# An antibody Fv against a DUF433 domain-containing protein

The starting design is an antibody Fv for which modelling finds no reliable placement on its target, a DUF433 domain-containing protein. Every structure and binding effect here is computed, not measured.

Target: MKTAPRVISNPAILGGKLVVKGTRISVEFILELMTSGMTVSEIIKEYPQLTAADIKAAFNQDIATAIT

Starting design: VH: QVQLQQSGAELVKPGASVKISCKASGVTNTFLWINWVKQRPGKGLEWIGQIYLANGDTNYNGKFKGKATLTADKSSSTAYMQLSSLSSEDSAVYFCARGAGGPGGTTMFYWGQGTSVTVSS VL: DIQMTQTTSSLSASLGDRVTISCRASQDINGYLNWYQQKPDGTVKLLIYYTSSLFSGVPSRFSGSGSGTDYSLTISNLEQEDIATYFCQQDDDLPLTFGGGTKLEIK

Co-folded model of the target and the binder:
């Protein structure tokens, strides 16, 4: 079974930055929250449109970018 | 639990100013936007603007530039809206609402209880 | 500015009914459409964001749909607690704008 991507880019949204699908929350912002010391559960509590899977997808996207 | 507590009702005279507060409790950081919304009967809801608690950045609806001034005190997680040169058109209920973080926190997930402002001659 | 239109300002329905509230944007808003409920006591709560995403704690009898400029909120199996005014709001572009609201009454 194919899963829909959780992280997308759309030129009309934040100038094409990678965002969580259905939000205007960028991967970049999620990673900034994590580096500021927030846990996954704290992020979900503070940003209710995000799920744990969304945060995992943002983190996996960051790893892929750093490898290239 | 996230809560937005607004200051109490205001009865003011034309030409005066009023400052409304919105305290965010149950939050663990200041990386969030506070939106302000005006509601007059028959006019629906109007977005006034927003402020980012962490650094005080603002975006205003052009209709409210010069009328509304948004400020924040991040140490107390409190946003403020000052309305100046009050007239009868400013009589309304004013809501604060928490937006999601990042540029343009624009989905209003949690709303304050509203502050009634009545401008009477 | 993006104008949001709810052409039905008032709607009456019976308990158990299915109702649909419409909202139209003056331009494509790319699914960035939220729905809010305002109870008679003035309390405002988010129901649905990004067209169809149900906010935490909202009953599943609420659903949203649409694309482009045309969006709708559907309430299945109407209950007494659903007496409220419903607003759509776009968050595709600033300034944020709301529809005029649709007041739902039972009977």
């Amino acid at each position: 079974m194919k899963t829909a991507p959780r992280v997308i880019s759309n030129p009309a949204i934040l100038g094409g930055k990678l965002v969580v699908k259905g939000t205007r929350i960028s991967v970049e912002f999620i990673l900034e929250l994590m580096t500021s010391g927030m846990t996954v559960s704290e992020i979900i509590k503070e940003y209710p449109q995000l799920t744990a899977a969304d945060i995992k997808a943002a983190f996996n996207q960051d790893i892929a970018t750093a490898i290239t | 639990q996230v809560q937005l507590q607004q200051s109490g009702a205001e009865l003011v005279k034309p030409g005066a100013s009023v400052k409304i507060s919105c305290k965010a409790s149950g939050v663990t950081n200041t990386f969030l936007w506070i939106n302000w919304v005006k509601q007059r009967p028959g006019k629906g809801l109007e977005w006034i603007g927003q402020i980012y608690l962490a650094n005080g950045d603002t975006n205003y609806n052009g209709k409210f530039k010069g009328k509304a001034t948004l400020t924040a005190d991040k140490s107390s997680s409190t946003a403020y809206m000052q309305l100046s040169s009050l007239s009868s058109e400013d009589s309304a209920v004013y809501f604060c609402a928490r937006g999601a973080g990042g540029p343009g926190g624009t989905t209003m997930f949690y709303w304050g209880q509203g502050t009634s402002v009545t401008v009477s001659s | 500015d993006i104008q949001m239109t709810q052409t039905t300002s008032s709607l009456s329905a019976s308990l158990g009914d299915r109702v649909t509230i419409s909202c139209r944007a003056s331009q494509d808003i790319n699914g960035y459409l939220n729905w809010y409920q305002q109870k008679p006591d003035g309390t405002v709560k988010l129901l649905i964001y990004y067209t169809s995403s149900l906010f935490s704690g909202v009953p599943s009898r609420f659903s949203g749909s649409g694309s482009g400029t045309d969006y709708s909120l559907t309430i299945s199996n109407l209950e007494q607690e659903d007496i409220a005014t419903y607003f759509c709001q776009q968050d595709d572009d600033l300034p944020l704008t709301f529809g005029g609201g649709t007041k739902l009454e039972i009977k």

H: and L: mark the binder's heavy and light chains, each numbered sequentially; unprefixed residues belong to the target. Each step mutates the incumbent, the best design so far, and is compared with it.

## CDR-H3 and the light-chain loops

Q: Would you expect H:P103S/H:G105R/L:S53R to help the binder engage the target? These CDR-H3 and CDR-L2 positions begin without dependable contacts.

A: Yes, it is predicted to help greatly, and this design becomes the incumbent. H:Ser103 and H:Arg105 lie against Arg24, the latter hydrogen bonding through its backbone despite the like charges. L:Arg53 meets Gly22. Together they may settle the Fv on this target loop, but no single mutation can be credited.

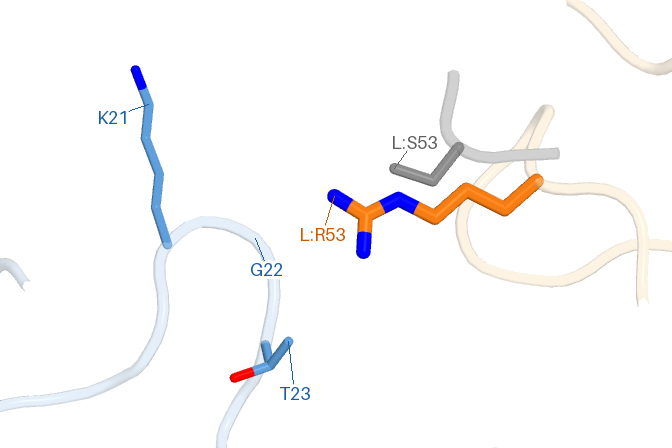
L:S53R beside target Lys21, Gly22 and Thr23, with the old side chain gray, the new one orange and target residues blue. In every panel, a dashed line is a polar contact in that particular model; the discussion ignores those that don't recur across predictions.

Q: Quick question: does H:S103N improve binding? The serine rests on Arg24.

A: No, predicted binding is worse. The asparagine touches Leu14 instead. H:Arg98 gains a salt bridge to Glu46, but hydrogen bonds from H:Ala100 to Gln49 and L:Tyr49 to Pro48 disappear. The larger side chain may shift the loop.

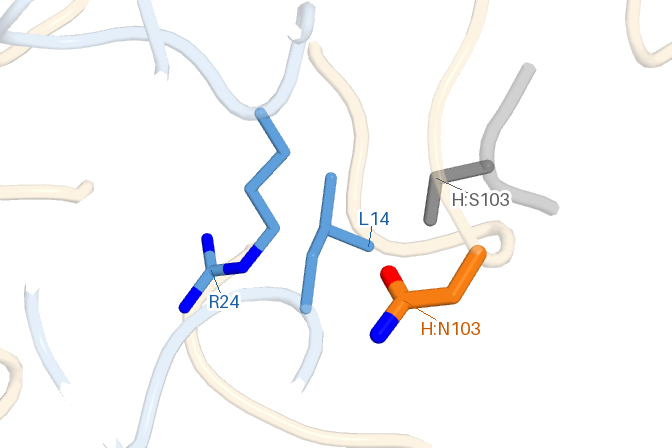
H:S103N with target Leu14 and Arg24.

Q: Hypothetically, would H:G102E make binding worse or better? This CDR-H3 glycine only grazes Phe29.

A: Better, by prediction, so it is kept. The glutamate packs against Leu14 and Phe29, forms a salt bridge with Lys17, and hydrogen bonds to the side chain and backbone of Ser26. H:Arg105 also bonds to the Ala12 backbone. Glutamate probably suits this mixed patch by offering both a carbon stem and a charged tip.

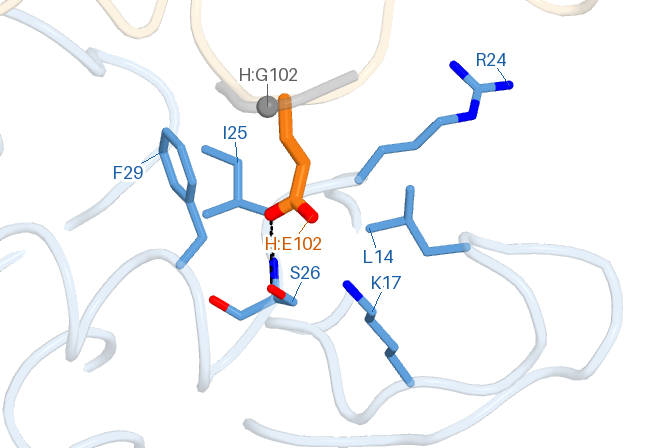
H:G102E with target Leu14, Lys17, Ser26 and Phe29.

Q: Could you say whether the binder attaches better after L:Y32W? The CDR-L1 tyrosine leans on Arg24.

A: Yes, it is expected to attach better, and the mutation joins the incumbent. Tryptophan spans Gly22, Thr23 and Arg24, and L:Arg53 regains contact with Gly22. The broader ring seems to outweigh losing the H:Arg105 bond to Ala12 and a salt bridge between L:Asp92 and Arg24.

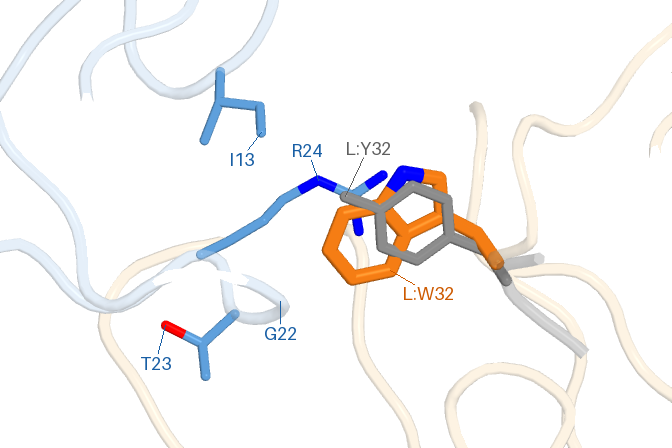
L:Y32W with target Gly22, Thr23 and Arg24.

Q: Would you expect H:R105W/H:Y110W/L:D92W to help? H:Arg105 holds Arg24, H:Tyr110 covers Pro48 and hydrogen bonds to the Lys45 backbone, and L:Asp92 in CDR-L3 brushes Arg24.

A: No, it is predicted to hinder engagement, and the incumbent stays. H:Trp105 keeps the Arg24 contacts, while L:Trp92 only skims the target. H:Trp110 packs on Glu46 and Pro48 but lacks the Lys45 bond. L:Asp91 loses its Arg24 salt bridge, and H:Thr28 its Glu46 packing. The lost polar contacts may explain the decline.

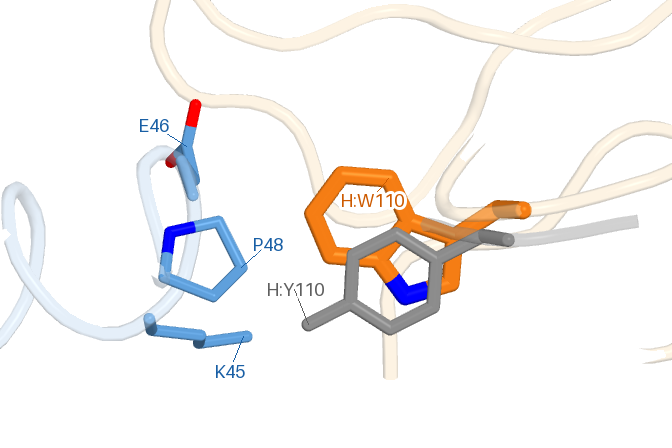
H:Y110W with target Lys45, Glu46 and Pro48.

## CDR-L2 and CDR-H2

Q: Does L:F55Q make the binder bind better? This CDR-L2 phenylalanine sits against Pro48.

A: No, predicted binding stays about the same, so it is not adopted. Glutamine hardly reaches Pro48, and H:Phe31 leaves Leu33, while L:Arg53 gains a hydrogen bond to the Lys21 backbone. The ring appears dispensable, perhaps because other aromatics also cover Pro48.

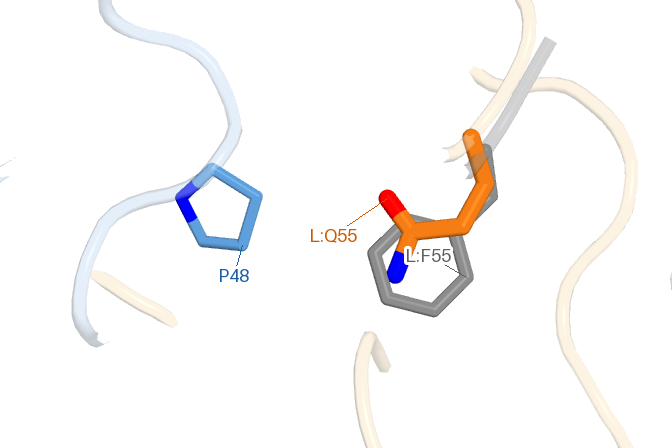
L:F55Q with target Pro48.

Q: Would L:T51A make binding worse or better? This CDR-L2 threonine has no persistent target contact.

A: Neither, in the model, and threonine stays. Alanine makes no lasting contact either, so the position probably lies outside the interface.

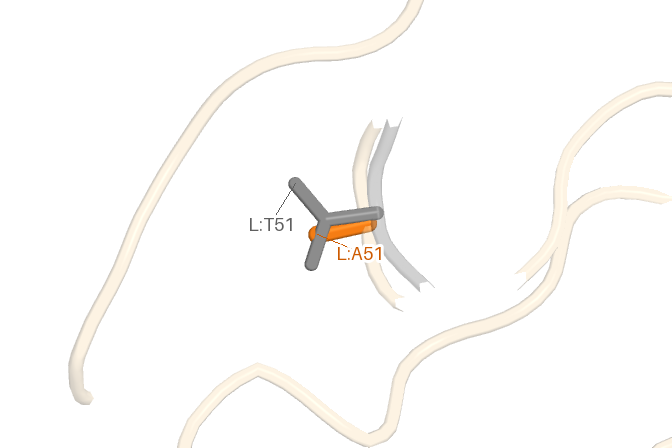
L:T51A, with no target residue near enough to draw.

Q: Can you say whether the binder attaches better after H:Y52K? The CDR-H2 tyrosine lightly touches Phe29.

A: No, it is predicted to attach less well, and the mutation is dropped. Lysine finds no stable partner, though L:Arg53 bonds to the Lys21 backbone. So small a lost contact hardly explains the result; the ring might support neighbouring loops.

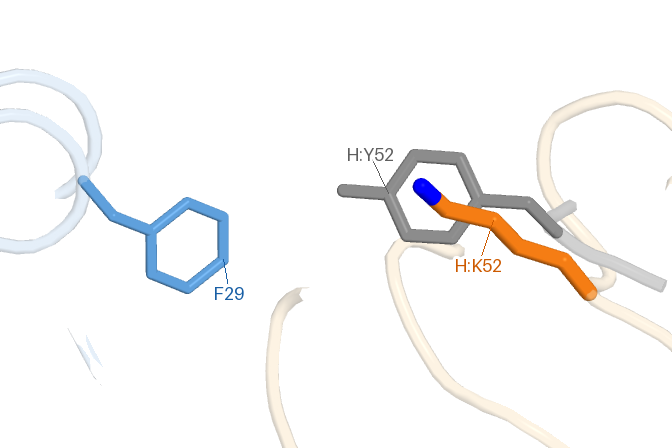
H:Y52K with target Phe29.

## Around Arg24, Ser26 and Tyr47

Q: Would you expect H:N29L/H:E102D/L:R53K to help? H:Asn29 in CDR-H1 hydrogen bonds to Tyr47, H:Glu102 engages Leu14, Lys17, Ser26 and Phe29, and L:Arg53 rests on Gly22.

A: No, the model says it hinders, and the set is discarded. H:Leu29 trades the Tyr47 bond for packing on Leu33, Ser36 and Met38, and L:Lys53 only grazes Lys21 and Gly22. H:Asp102 keeps Phe29 and the Ser26 side chain but loses Leu14, Lys17 and the Ser26 backbone. Aspartate may be too short, although any of these mutations could contribute.

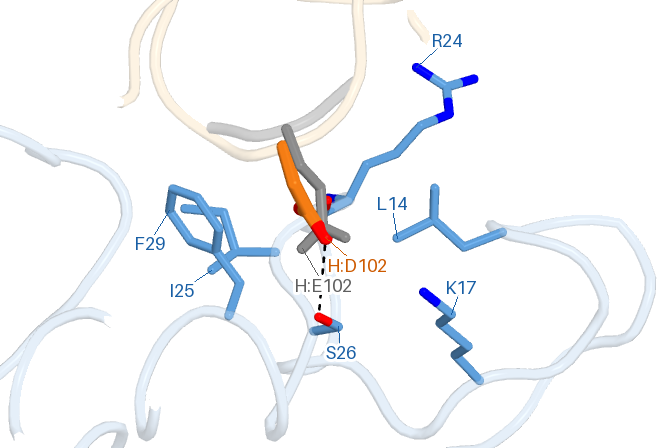
H:E102D with target Leu14, Lys17, Ser26 and Phe29.

Q: Quick question: does H:S103R/H:R105H/L:Y50H improve binding? Both heavy-chain residues contact Arg24, and L:Tyr50 in CDR-L2 lies on Gly22.

A: No, predicted binding is much worse, so the incumbent stands. The histidines preserve their predecessors' contacts, and H:Arg98 gains a salt bridge to Glu46. H:Arg103 moves to Leu14, as asparagine did. That again suggests a preference for a small residue, but the contacts do not account for so large a drop.

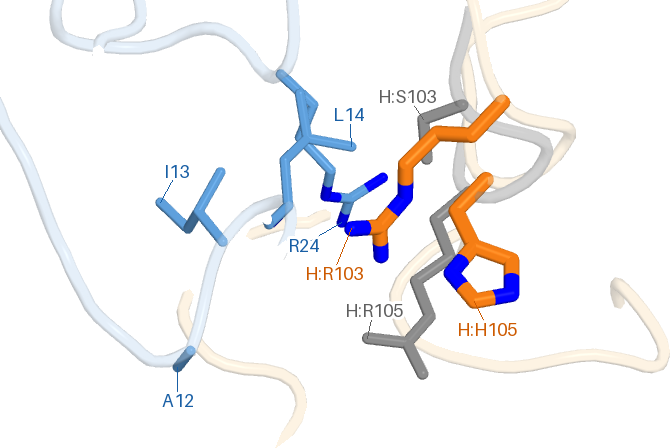
H:R105H/H:S103R with target Leu14 and Arg24.

Q: Hypothetically, would H:R105A/L:W32Y/L:F55Y make binding worse or better? H:Arg105 holds Arg24, L:Trp32 spans Gly22 to Arg24, and L:Phe55 meets Pro48.

A: Worse, as computed, and none is kept. H:Ala105 still touches Arg24 but loses the backbone bond, L:Tyr32 covers only Arg24, and L:Tyr55 keeps Pro48. The Arg24 salt bridge passes from L:Asp91 to L:Asp92, and L:Arg53 leaves Gly22. Removing tryptophan probably contributes, given its earlier benefit alone.

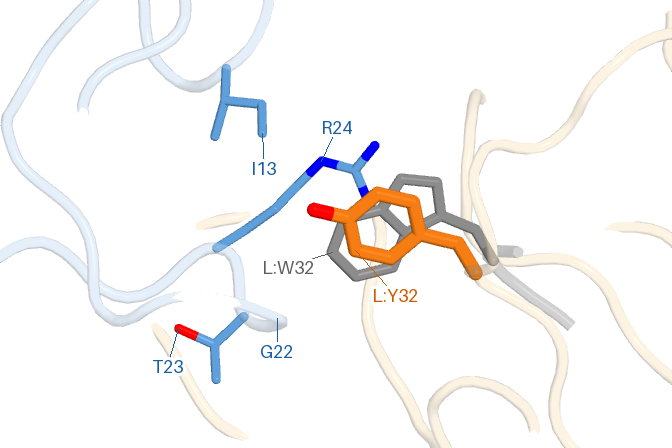
L:W32Y with target Gly22, Thr23 and Arg24.

Q: Could you say whether the binder attaches better after H:T106S? This CDR-H3 threonine has no regular partner on the target.

A: No, it is expected to attach about as before, and threonine remains. Serine brushes Arg24, H:Val2 gains contact with Glu46, and H:Phe31 leaves Leu33. The missing methyl group seems to matter little.

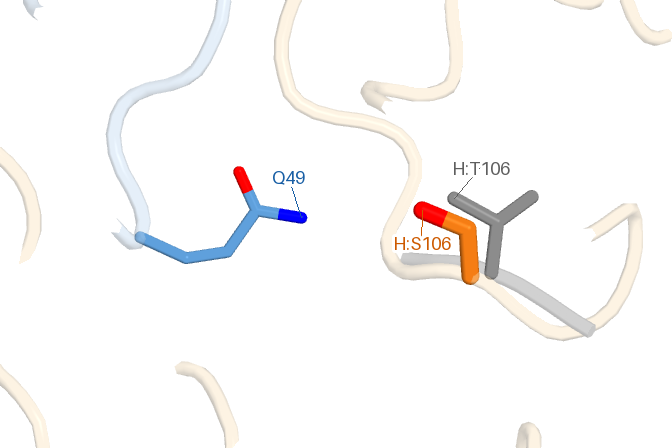
H:T106S with target Gln49.

Q: Would you expect L:D91E to help? This CDR-L3 aspartate holds Arg24 through a salt bridge and a hydrogen bond from its own backbone.

A: No, predicted engagement seems unaffected, and the incumbent is retained. Glutamate makes the same interactions, suggesting that either length of acid can reach the arginine.

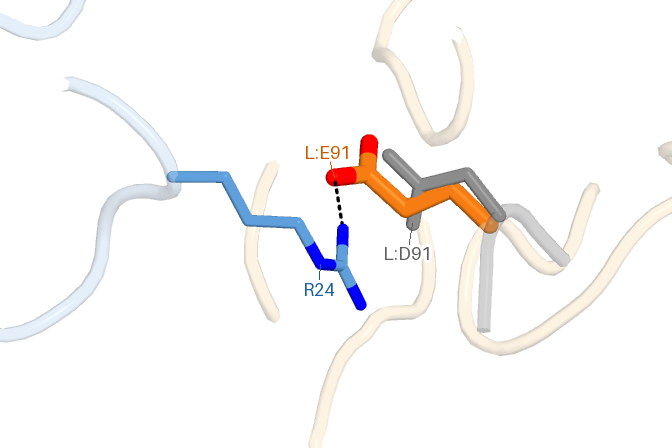
L:D91E with target Arg24.

Q: Does H:A100F/H:R105H/L:R53Y make the binder bind better? H:Ala100 in CDR-H3 packs against Tyr47 and bonds through its backbone to Gln49, H:Arg105 holds Arg24, and L:Arg53 touches Gly22.

A: No, modelled binding is far worse, and the set is rejected. H:Phe100 touches Ile25, Tyr47 and Gln49 but loses the hydrogen bond, while H:His105 and L:Tyr53 keep the old contacts. Crowding by phenylalanine is plausible. However, H:His105 appears in both large declines, so it is also suspect.

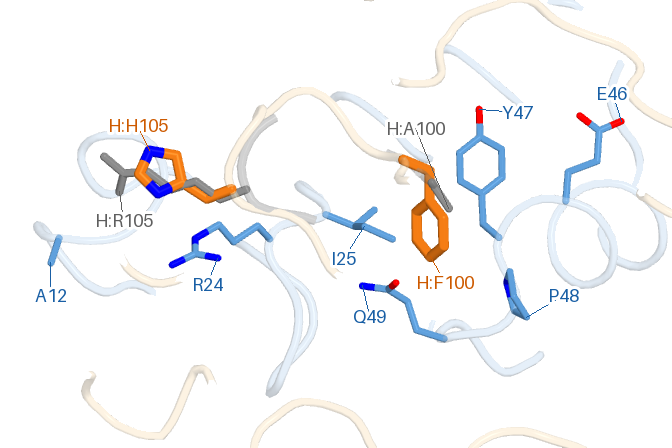
H:A100F/H:R105H with target Arg24, Ile25, Tyr47 and Gln49.

Q: Would H:R105K make binding worse or better? The arginine packs against Arg24 and hydrogen bonds to it through the binder's backbone.

A: Neither, by prediction, so arginine stays. Lysine preserves both interactions. A long, flexible, basic side chain may be enough, though tryptophan, histidine and alanine were never tried here alone.

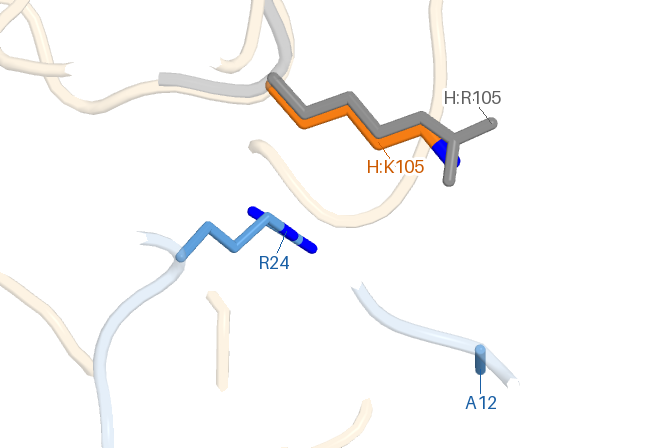
H:R105K with target Ala12 and Arg24.

## The interface as a whole

The best design carries H:G102E/H:P103S/H:G105R/L:Y32W/L:S53R. It is predicted to bind far better than the start, with a confidently modelled interface.

Final design: VH: QVQLQQSGAELVKPGASVKISCKASGVTNTFLWINWVKQRPGKGLEWIGQIYLANGDTNYNGKFKGKATLTADKSSSTAYMQLSSLSSEDSAVYFCARGAGESGRTTMFYWGQGTSVTVSS VL: DIQMTQTTSSLSASLGDRVTISCRASQDINGWLNWYQQKPDGTVKLLIYYTSRLFSGVPSRFSGSGSGTDYSLTISNLEQEDIATYFCQQDDDLPLTFGGGTKLEIK

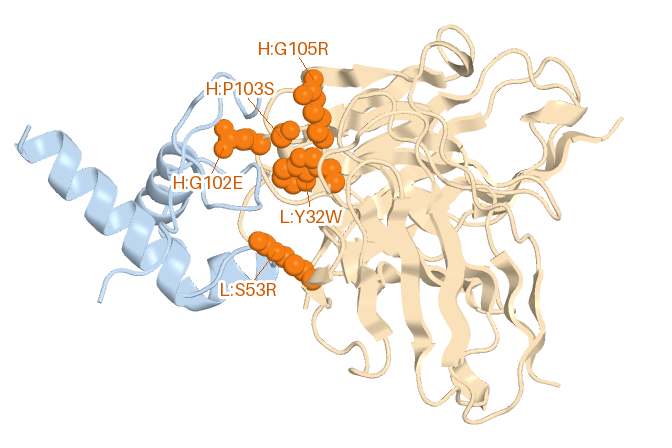
The final complex, with the target pale blue, the binder pale orange and side chains that differ from the start as orange spheres.

Q: What does this target want from a binder?

A: Around the Gly22 to Arg24 loop, the predictions favor a broad tryptophan at L:32, a small serine at H:103, arginine or lysine at H:105, and either acid at L:91. L:Tyr50 and L:Arg53 flank Gly22. At H:102 they favor glutamate, which reaches Lys17 and Ser26 while packing against Leu14 and Phe29.

The stretch from Lys45 to Gln49 is held by hydrogen bonds from H:Thr28, H:Asn29, H:Phe31, H:Arg98, H:Ala100, H:Tyr110 and L:Tyr49, with H:Phe109 adding aromatic packing. None was mutated alone, so their individual worth is uncertain. L:51, L:55 and H:106 tolerate the single substitutions tried.

The predictions argue against asparagine at H:103 and lysine in place of H:Tyr52. More tentatively, since the evidence comes from combined mutations, they disfavor shortening H:Glu102, placing histidine at H:105, and adding bulk at H:100, H:103 or H:110 at the expense of existing contacts.